# Mutating a minibinder against an RpiR-family transcriptional regulator

The target was an RpiR-family transcriptional regulator from the Rhizobium/Agrobacterium group, or possibly one domain of it.

Target sequence: MCRILVIEEPTTFDELVDIVCASDQKLSSDQALVAKTIISTPEIMAFGTARSVADRCGTSPSTVMRLATSLGFASFRELRKLFRQHVRMTSSRSSK

Starting minibinder: SEEEEARRRELEERLERLMSRLDELERVLEEEGLGDETAEEAFERFYQKNEDFISEVIRRFREFRRRERQQ

Predicted structure:
């Protein structure tokens, strides 16, 4: 059965932002804070761990990891990979 | 300017080195079938071993973003 990967998993940072905005009322208060924090400061997610992000947001690593599935990712590691891609593209975009 | 382009290229090179090492770690952990909690412990050890390098990359990236927003 092919339901192991979220069919609507965001593939770009902008899509992720849209999903967070659309899901704001469905996320817990802690999840919403984490989402806002990592979107405003993407490098902490790209180069961090569930624990380091959780510590920054005053929440638990479990909350951070569950946020990924709440946003449609197969796992926290997939969410982090999207942030790494975003950081990579941001530095490259200025080369024009 | 040539100076700004060189600084950006250095950032890209440092980012790619860090990204490659993180991608490699991801690959190894996936091949071993480790659970998410165990995988995060491995990333924590990587972060601690490479703290100075990662902090420098983050600092340069933040400066780069700030300059892009001001232009």
């Amino acid at each position: 059965m092919c339901r192991i990967l979220v069919i609507e998993e965001p593939t770009t940072f902008d899509e992720l932002v849209d999903i967070v905005c659309a899901s704001d009322q469905k996320l817990s208060s802690d999840q919403a804070l984490v989402a806002k924090t990592i979107i405003s400061t993407p490098e902490i997610m790209a180069f961090g761990t569930a624990r380091s992000v959780a510590d920054r947001c005053g929440t638990s690593p479990s909350t951070v990891m569950r946020l990924a599935t709440s946003l449609g990712f197969a796992s926290f590691r997939e969410l982090r990979k999207l942030f790494r891609q975003h950081v990579r593209m941001t530095s490259s975009r200025s080369s024009k | 300017s040539e100076e700004e382009e060189a600084r950006r290229r250095e950032l890209e090179e440092r980012l790619e080195r860090l990204m490659s090492r993180l991608d490699e770690l991801e690959r190894v952990l996936e091949e071993e079938g480790l659970g998410d909690e165990t995988a995060e412990e491995a990333f924590e050890r990587f972060y601690q071993k490479n703290e100075d390098f990662i902090s420098e990359v983050i600092r340069r990236f933040r400066e780069f973003r700030r300059r892009e927003r001001q232009q």

All structures and effects on binding described here came from calculation, not experiment.

## E37L+F43A

Both mutations lay in the binder's second helix, where Glu37 only grazed target Met65 and Phe43 rested against target Arg80. Predicted affinity fell sharply, and the starting design remained the parent. The mutant could not be placed on the target with confidence. Losing the aromatic ring against Arg80 seemed the likelier cause, although the two mutations were not tested separately.

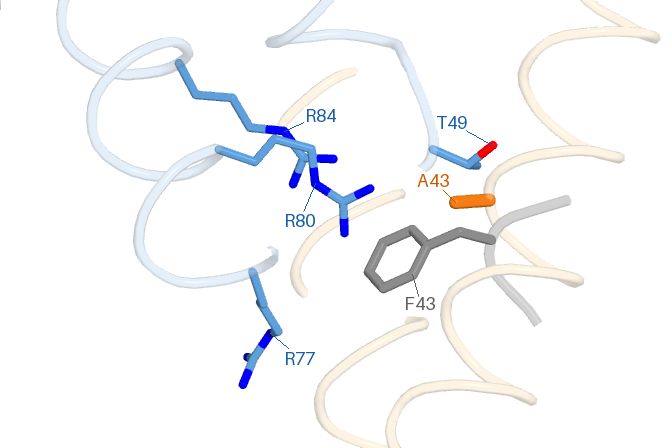
F43A near target Arg77, Arg80 and Arg84, with the old side chain in gray, the new one in orange and target residues in blue. In every panel, a dashed line is a polar contact in that particular model; some don't hold up in repeat predictions, and the text doesn't count them.

## Y47V+F61D

Farther along that helix, binder Tyr47 brushed target Phe47, while binder Phe61 lay against target Glu43, Val87 and Thr90. The calculation disfavored the pair, and it was dropped. Val47 made similarly marginal contact, but Asp61 gave up Val87 and Thr90 and brought a negative charge close to Glu43. Lost packing and repulsion between carboxylates plausibly accounted for much of the decline.

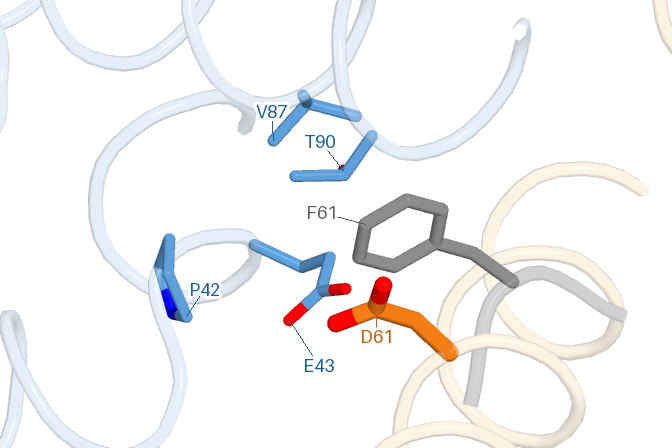
F61D beside target Pro42, Glu43, Val87 and Thr90.

## E30Y+A39D

Glu30, in the binder's first helix, hardly reached target Arg77 and Lys81, whereas Ala39 in the second sat directly against Arg77. This mutant badly underperformed the parent in silico and was discarded. No reliable bound arrangement emerged. An aspartate near an arginine might look attractive, but a site that fits a methyl group may lack room for a solvated carboxylate. The bulky tyrosine could also have contributed.

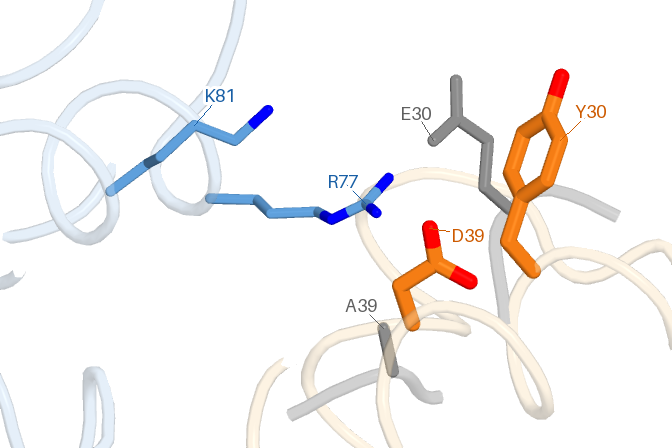
E30Y and A39D with target Arg77 and Lys81.

## F61Y

This mutation added a hydroxyl to binder Phe61, the ring lying against target Glu43, Val87 and Thr90. Predicted affinity rose, and the mutant became the parent.

Tyr61 preserved the packing with Glu43 and Val87 and formed a hydrogen bond to Thr90. Nearby, binder Arg65 shifted onto Thr90, giving up its salt bridge to Glu43 and its hydrogen bond to the target's Ser40 backbone. Tyrosine probably suited this partly polar patch because it offered a hydrogen-bonding tip without sacrificing the ring.

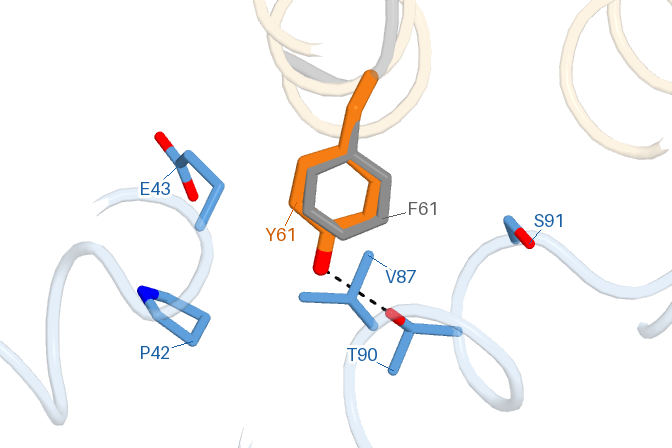
F61Y among target Glu43, Val87, Thr90 and Ser91.

## L22F+E30L

In the new parent's first helix, Leu22 contacted target Phe47 and Arg84, and Glu30 formed a salt bridge with target Lys81 while lying close to the like-charged Glu78. The combination was expected to hurt binding considerably and was not kept. Phe22 had the same partners as the leucine, while Leu30 lost the salt bridge and only skimmed target Arg77. Crowding by the larger ring, the missing charge pair, or both may have outweighed any relief from repulsion.

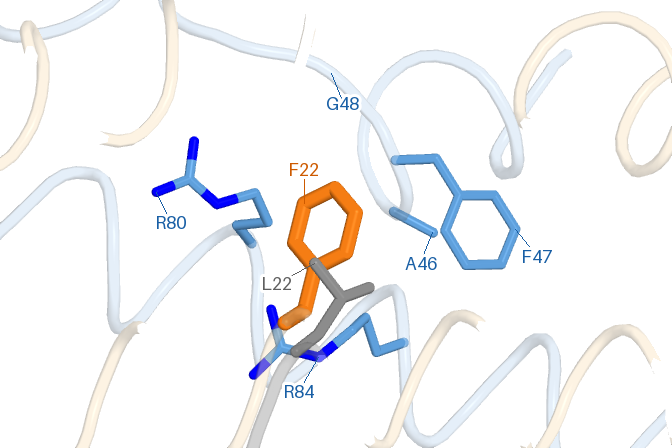
L22F next to target Phe47, Arg80 and Arg84.

## I58Q

Binder Ile58, in the second helix, leaned on the ring of target Phe47. With glutamine there, predicted affinity dropped steeply, so the isoleucine stayed. Gln58 still touched Phe47 and even hydrogen-bonded to the backbone of target Glu43, although binder Leu11 and Glu12 lost contact with target Ser91. The new bond apparently could not repay the cost of putting a polar amide into hydrophobic packing.

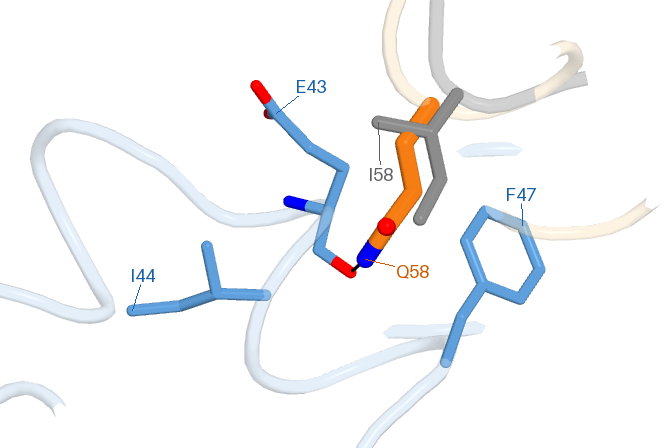
I58Q with target Glu43, Ile44 and Phe47.

## D36E

Near the start of the binder's second helix, Asp36 lay against target Met65. Lengthening it by a methylene left predicted affinity essentially unchanged, and the parent was retained. Glu36 kept the Met65 contact and reached the backbone of target Phe76 with a hydrogen bond. At the rim of an interface, such a bond may do little more than replace one to water.

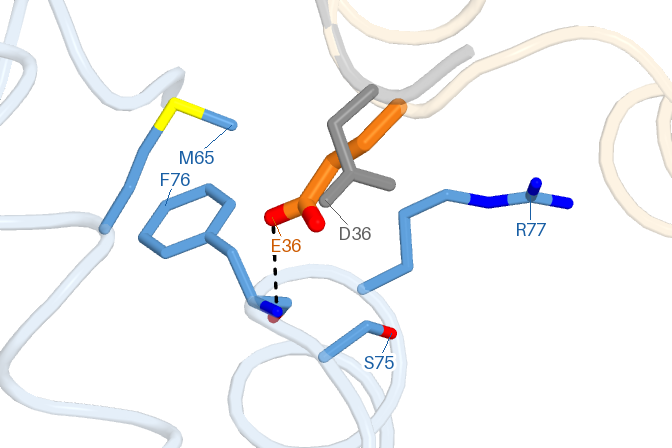
D36E near target Met65, Ser75, Phe76 and Arg77.

## M19I

Met19 extended from the binder's first helix among target Phe47, Arg84, Val87 and Arg88. The calculation had no clear preference between isoleucine and methionine, and the mutation was not carried forward. Ile19 no longer reached Val87 but held the other partners, suggesting that a shorter, branched hydrophobic residue could do most of the same work.

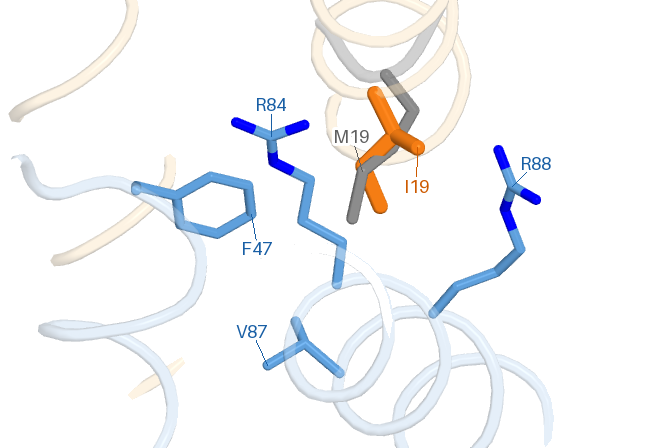
M19I among target Phe47, Arg84, Val87 and Arg88.

## M19N+E40T

Here the same well-packed methionine became asparagine, and binder Glu40 in the second helix became threonine. Glu40 had formed a salt bridge with target Arg80, hydrogen-bonded to the Ala50 backbone and touched Phe76. The pair was strongly disfavored by the calculation and was set aside. There was no trustworthy model of the complex to inspect. Either mutation could have been responsible, since asparagine is a poor match for a nonpolar site and threonine lacks glutamate's charge and reach.

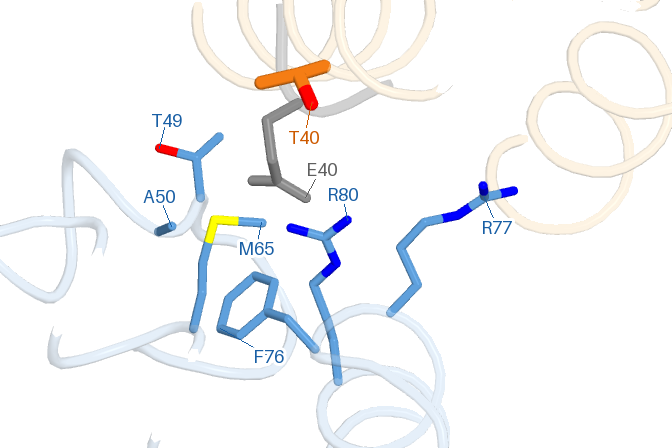
E40T, with the mutant laid onto the parent's pose, near target Ala50, Phe76 and Arg80.

## F64H+E68L

Toward the end of the binder's second helix, Phe64 made only glancing contact with target Thr90 and Ser91, and Glu68 had no consistent partner. This mutant outperformed the parent in silico and replaced it, adding both mutations to F61Y.

His64 settled against Thr90 and Ser91 and hydrogen-bonded to the target backbone at Thr90 and Arg93. Leu68 lay along target Arg93 and Ser95. Binder Arg65 regained its salt bridge to target Glu43, while Tyr61 lost its hydrogen bond to Thr90 but remained in contact. The gain probably came from fuller engagement of the target's C-terminal segment, whose loop backbone was available to polar partners. Neither mutation could be credited alone.

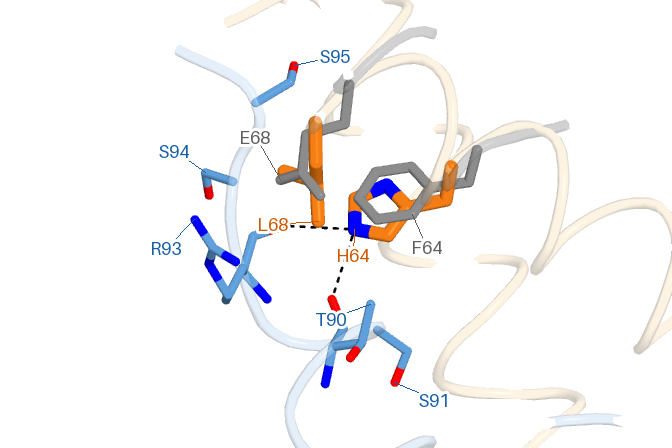
F64H and E68L alongside target Thr90, Ser91, Arg93 and Ser95.

## M19I in the His64 and Leu68 background

Isoleucine was tried again at binder Met19, which still touched target Phe47, Arg84, Val87 and Arg88. Predicted affinity held level, and methionine stayed. This time Ile19 retained only its Arg88 contact. That thinning of contacts did not explain the neutral result, though the outcome again suggested some latitude in hydrophobic shape here.

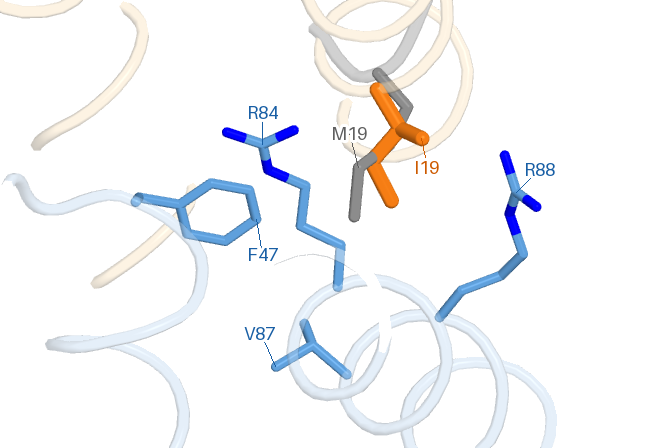
M19I in this background, with target Phe47, Arg84, Val87 and Arg88.

## E12V+D36E

Glu12, in the binder's first helix, touched target Ser91 and Ser92, while binder Asp36 still met target Met65. Together the mutations were expected neither to help nor to hurt, and neither was adopted. Val12 kept the Ser91 contact, and Glu36 again bonded to the backbone of target Phe76. Position 12 therefore seemed not to need its charge, and the extra hydrogen bond again brought no evident benefit.

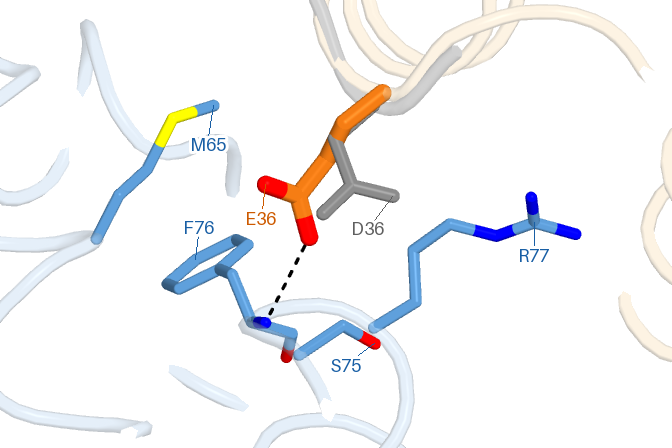
D36E beside target Met65 and Phe76.

## E26D+E40Q

Binder Glu26, in the first helix, formed salt bridges with target Arg77 and Arg84 and touched Lys81. Binder Glu40 paired with target Arg80, bonded to the Ala50 backbone and contacted Thr49 and Phe76. A large fall in predicted affinity followed, leaving the parent in place.

Asp26 now paired with Arg80 and Arg84. Gln40 lost the Arg80 and Ala50 interactions, instead hydrogen-bonding to Thr49 and touching target Arg51. Because glutamine is nearly the size of glutamate, the missing charge was a likely culprit, though shortening residue 26 might have added to the damage.

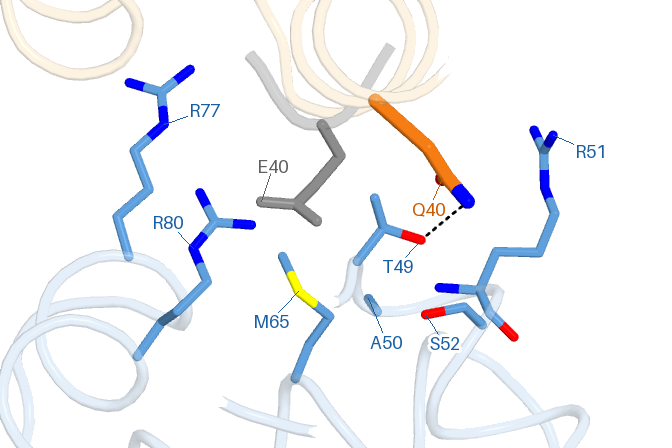
E40Q among target Thr49, Ala50, Arg51 and Arg80.

## E4R+E26D

The same shortening of Glu26, the partner of target Arg77 and Arg84, was now combined with a charge reversal at binder Glu4, which hydrogen-bonded to target Ser95. The mutant roughly matched the parent in silico and was not taken forward. Arg4 bonded to the backbone of target Lys96, and Asp26 preserved the glutamate's salt bridges. Aspartate thus appeared tolerable with Glu40 intact, pointing to E40Q, alone or in combination, as the previous mutant's problem.

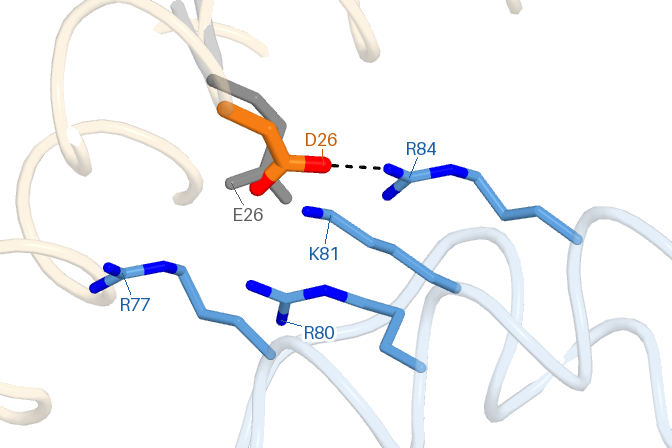
E26D facing target Arg77, Arg80, Lys81 and Arg84.

## R62A

Arg62, in the binder's second helix, formed a salt bridge with target Glu43 but also lay near the positive charge of target Arg56. Truncation made no appreciable difference to predicted affinity, so the parent stood. Ala62 scarcely reached Glu43, while binder Tyr61 recovered its hydrogen bond to target Thr90 and binder Arg69 bonded to the target's Ser40 backbone. These adjustments and the relief of repulsion may have balanced the lost attraction.

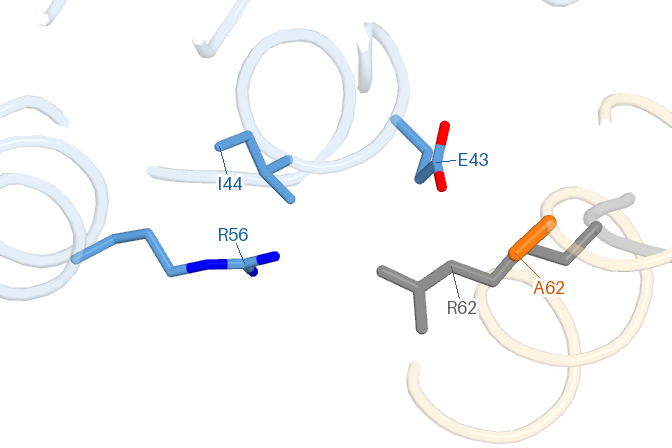
R62A near target Glu43, Ile44 and Arg56.

## F43Y+I58F

Both mutations enlarged second-helix residues of the binder: Phe43, against target Arg80, and Ile58, against target Phe47. The calculation heavily disfavored this mutant, and it was dropped. Tyr43 still met Arg80, and Phe58 touched target Glu43 as well as Phe47, so the contacts offered no clear explanation. A buried hydroxyl or an oversized ring might have strained the fit.

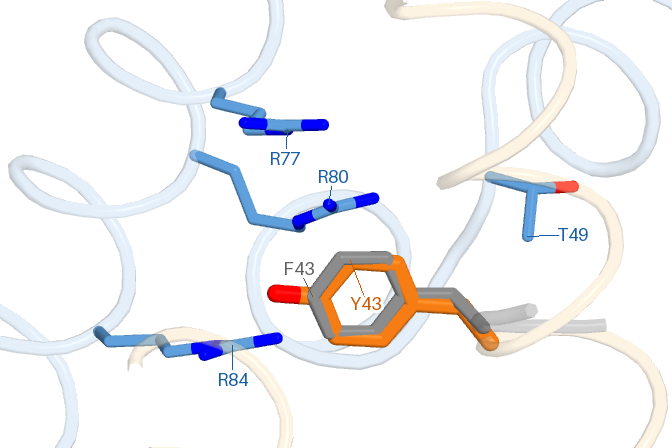
F43Y with target Thr49, Arg77, Arg80 and Arg84.

## E12T+D36W

Threonine replaced binder Glu12 beside target Ser91 and Ser92, and tryptophan replaced binder Asp36 beside target Met65. The mutant underperformed in silico and was not kept. Thr12 hydrogen-bonded to the Ser91 backbone, and Trp36 covered target Ala50 and Met65, but binder Ala39 lost contact with target Arg77. Since position 12 had tolerated valine, disturbance by the bulky indole seemed the likelier cause, although this was not isolated.

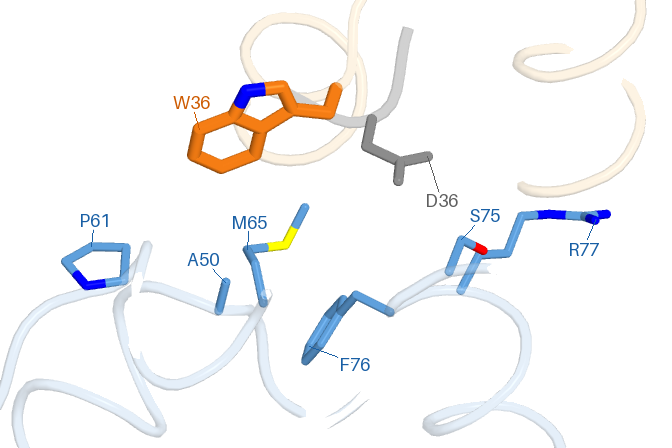
D36W near target Ala50, Met65, Phe76 and Arg77.

## L15A+Y61F

Leu15, in the binder's first helix, nestled against target Phe47, Val87 and Arg88, and binder Tyr61 contacted target Glu43, Val87 and Thr90. Predicted affinity fell far below the parent's, and both mutations were discarded. Ala15 retained only a faint touch on Phe47, while Phe61 left Thr90 and picked up target Phe47 and Ser91. Trimming the leucine probably opened a hydrophobic gap, and undoing the earlier favorable F61Y may have compounded the loss.

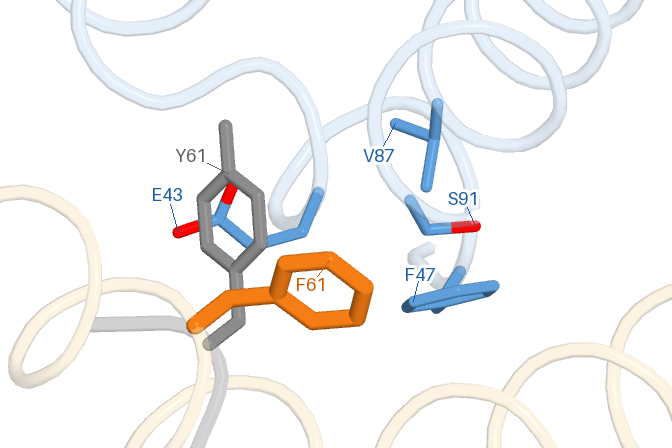
Y61F, with the parent laid onto the mutant's pose, beside target Glu43, Phe47, Val87 and Ser91.

## The final design and what the predictions favored

The best design carried F61Y+F64H+E68L. It far outperformed the starting minibinder in silico, and its interface was modelled with confidence.

Final sequence: SEEEEARRRELEERLERLMSRLDELERVLEEEGLGDETAEEAFERFYQKNEDFISEVIRRYREHRRRLRQQ

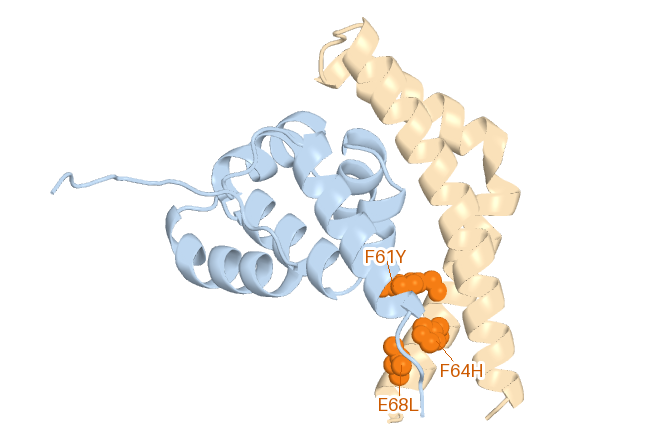
The final complex, with the target in pale blue, the binder in pale orange and the side chains changed by F61Y+F64H+E68L as orange spheres.

The predictions favored a hydrophobic center around target Phe47 and Val87, supplied by binder Leu15, Leu18, Met19, Leu22 and Ile58. Medium-sized nonpolar side chains suited it, and isoleucine was acceptable at position 19. Mutants that made this cluster polar, much smaller or aromatic fared poorly, although only I58Q showed such a loss in isolation.

Beside that center, the target's basic helix called for acidic partners: binder Glu40 for Arg80, and glutamate or aspartate at position 26 for Arg77 and Arg84. The double mutants also argued for keeping the small Ala39 and the aromatic Phe43 of the binder against these arginines.

The predicted gains came near the target's C-terminus, with tyrosine at binder position 61 and the combination of a hydrogen-bonding histidine at 64 and a nonpolar leucine at 68. Binder positions 4, 12 and 62 looked more forgiving, and position 36 accepted either acid. The calculations cautioned against an acid at 61 beside target Glu43, great bulk at 36, and trading hydrophobic packing or the Glu40 salt bridge for a new hydrogen bond.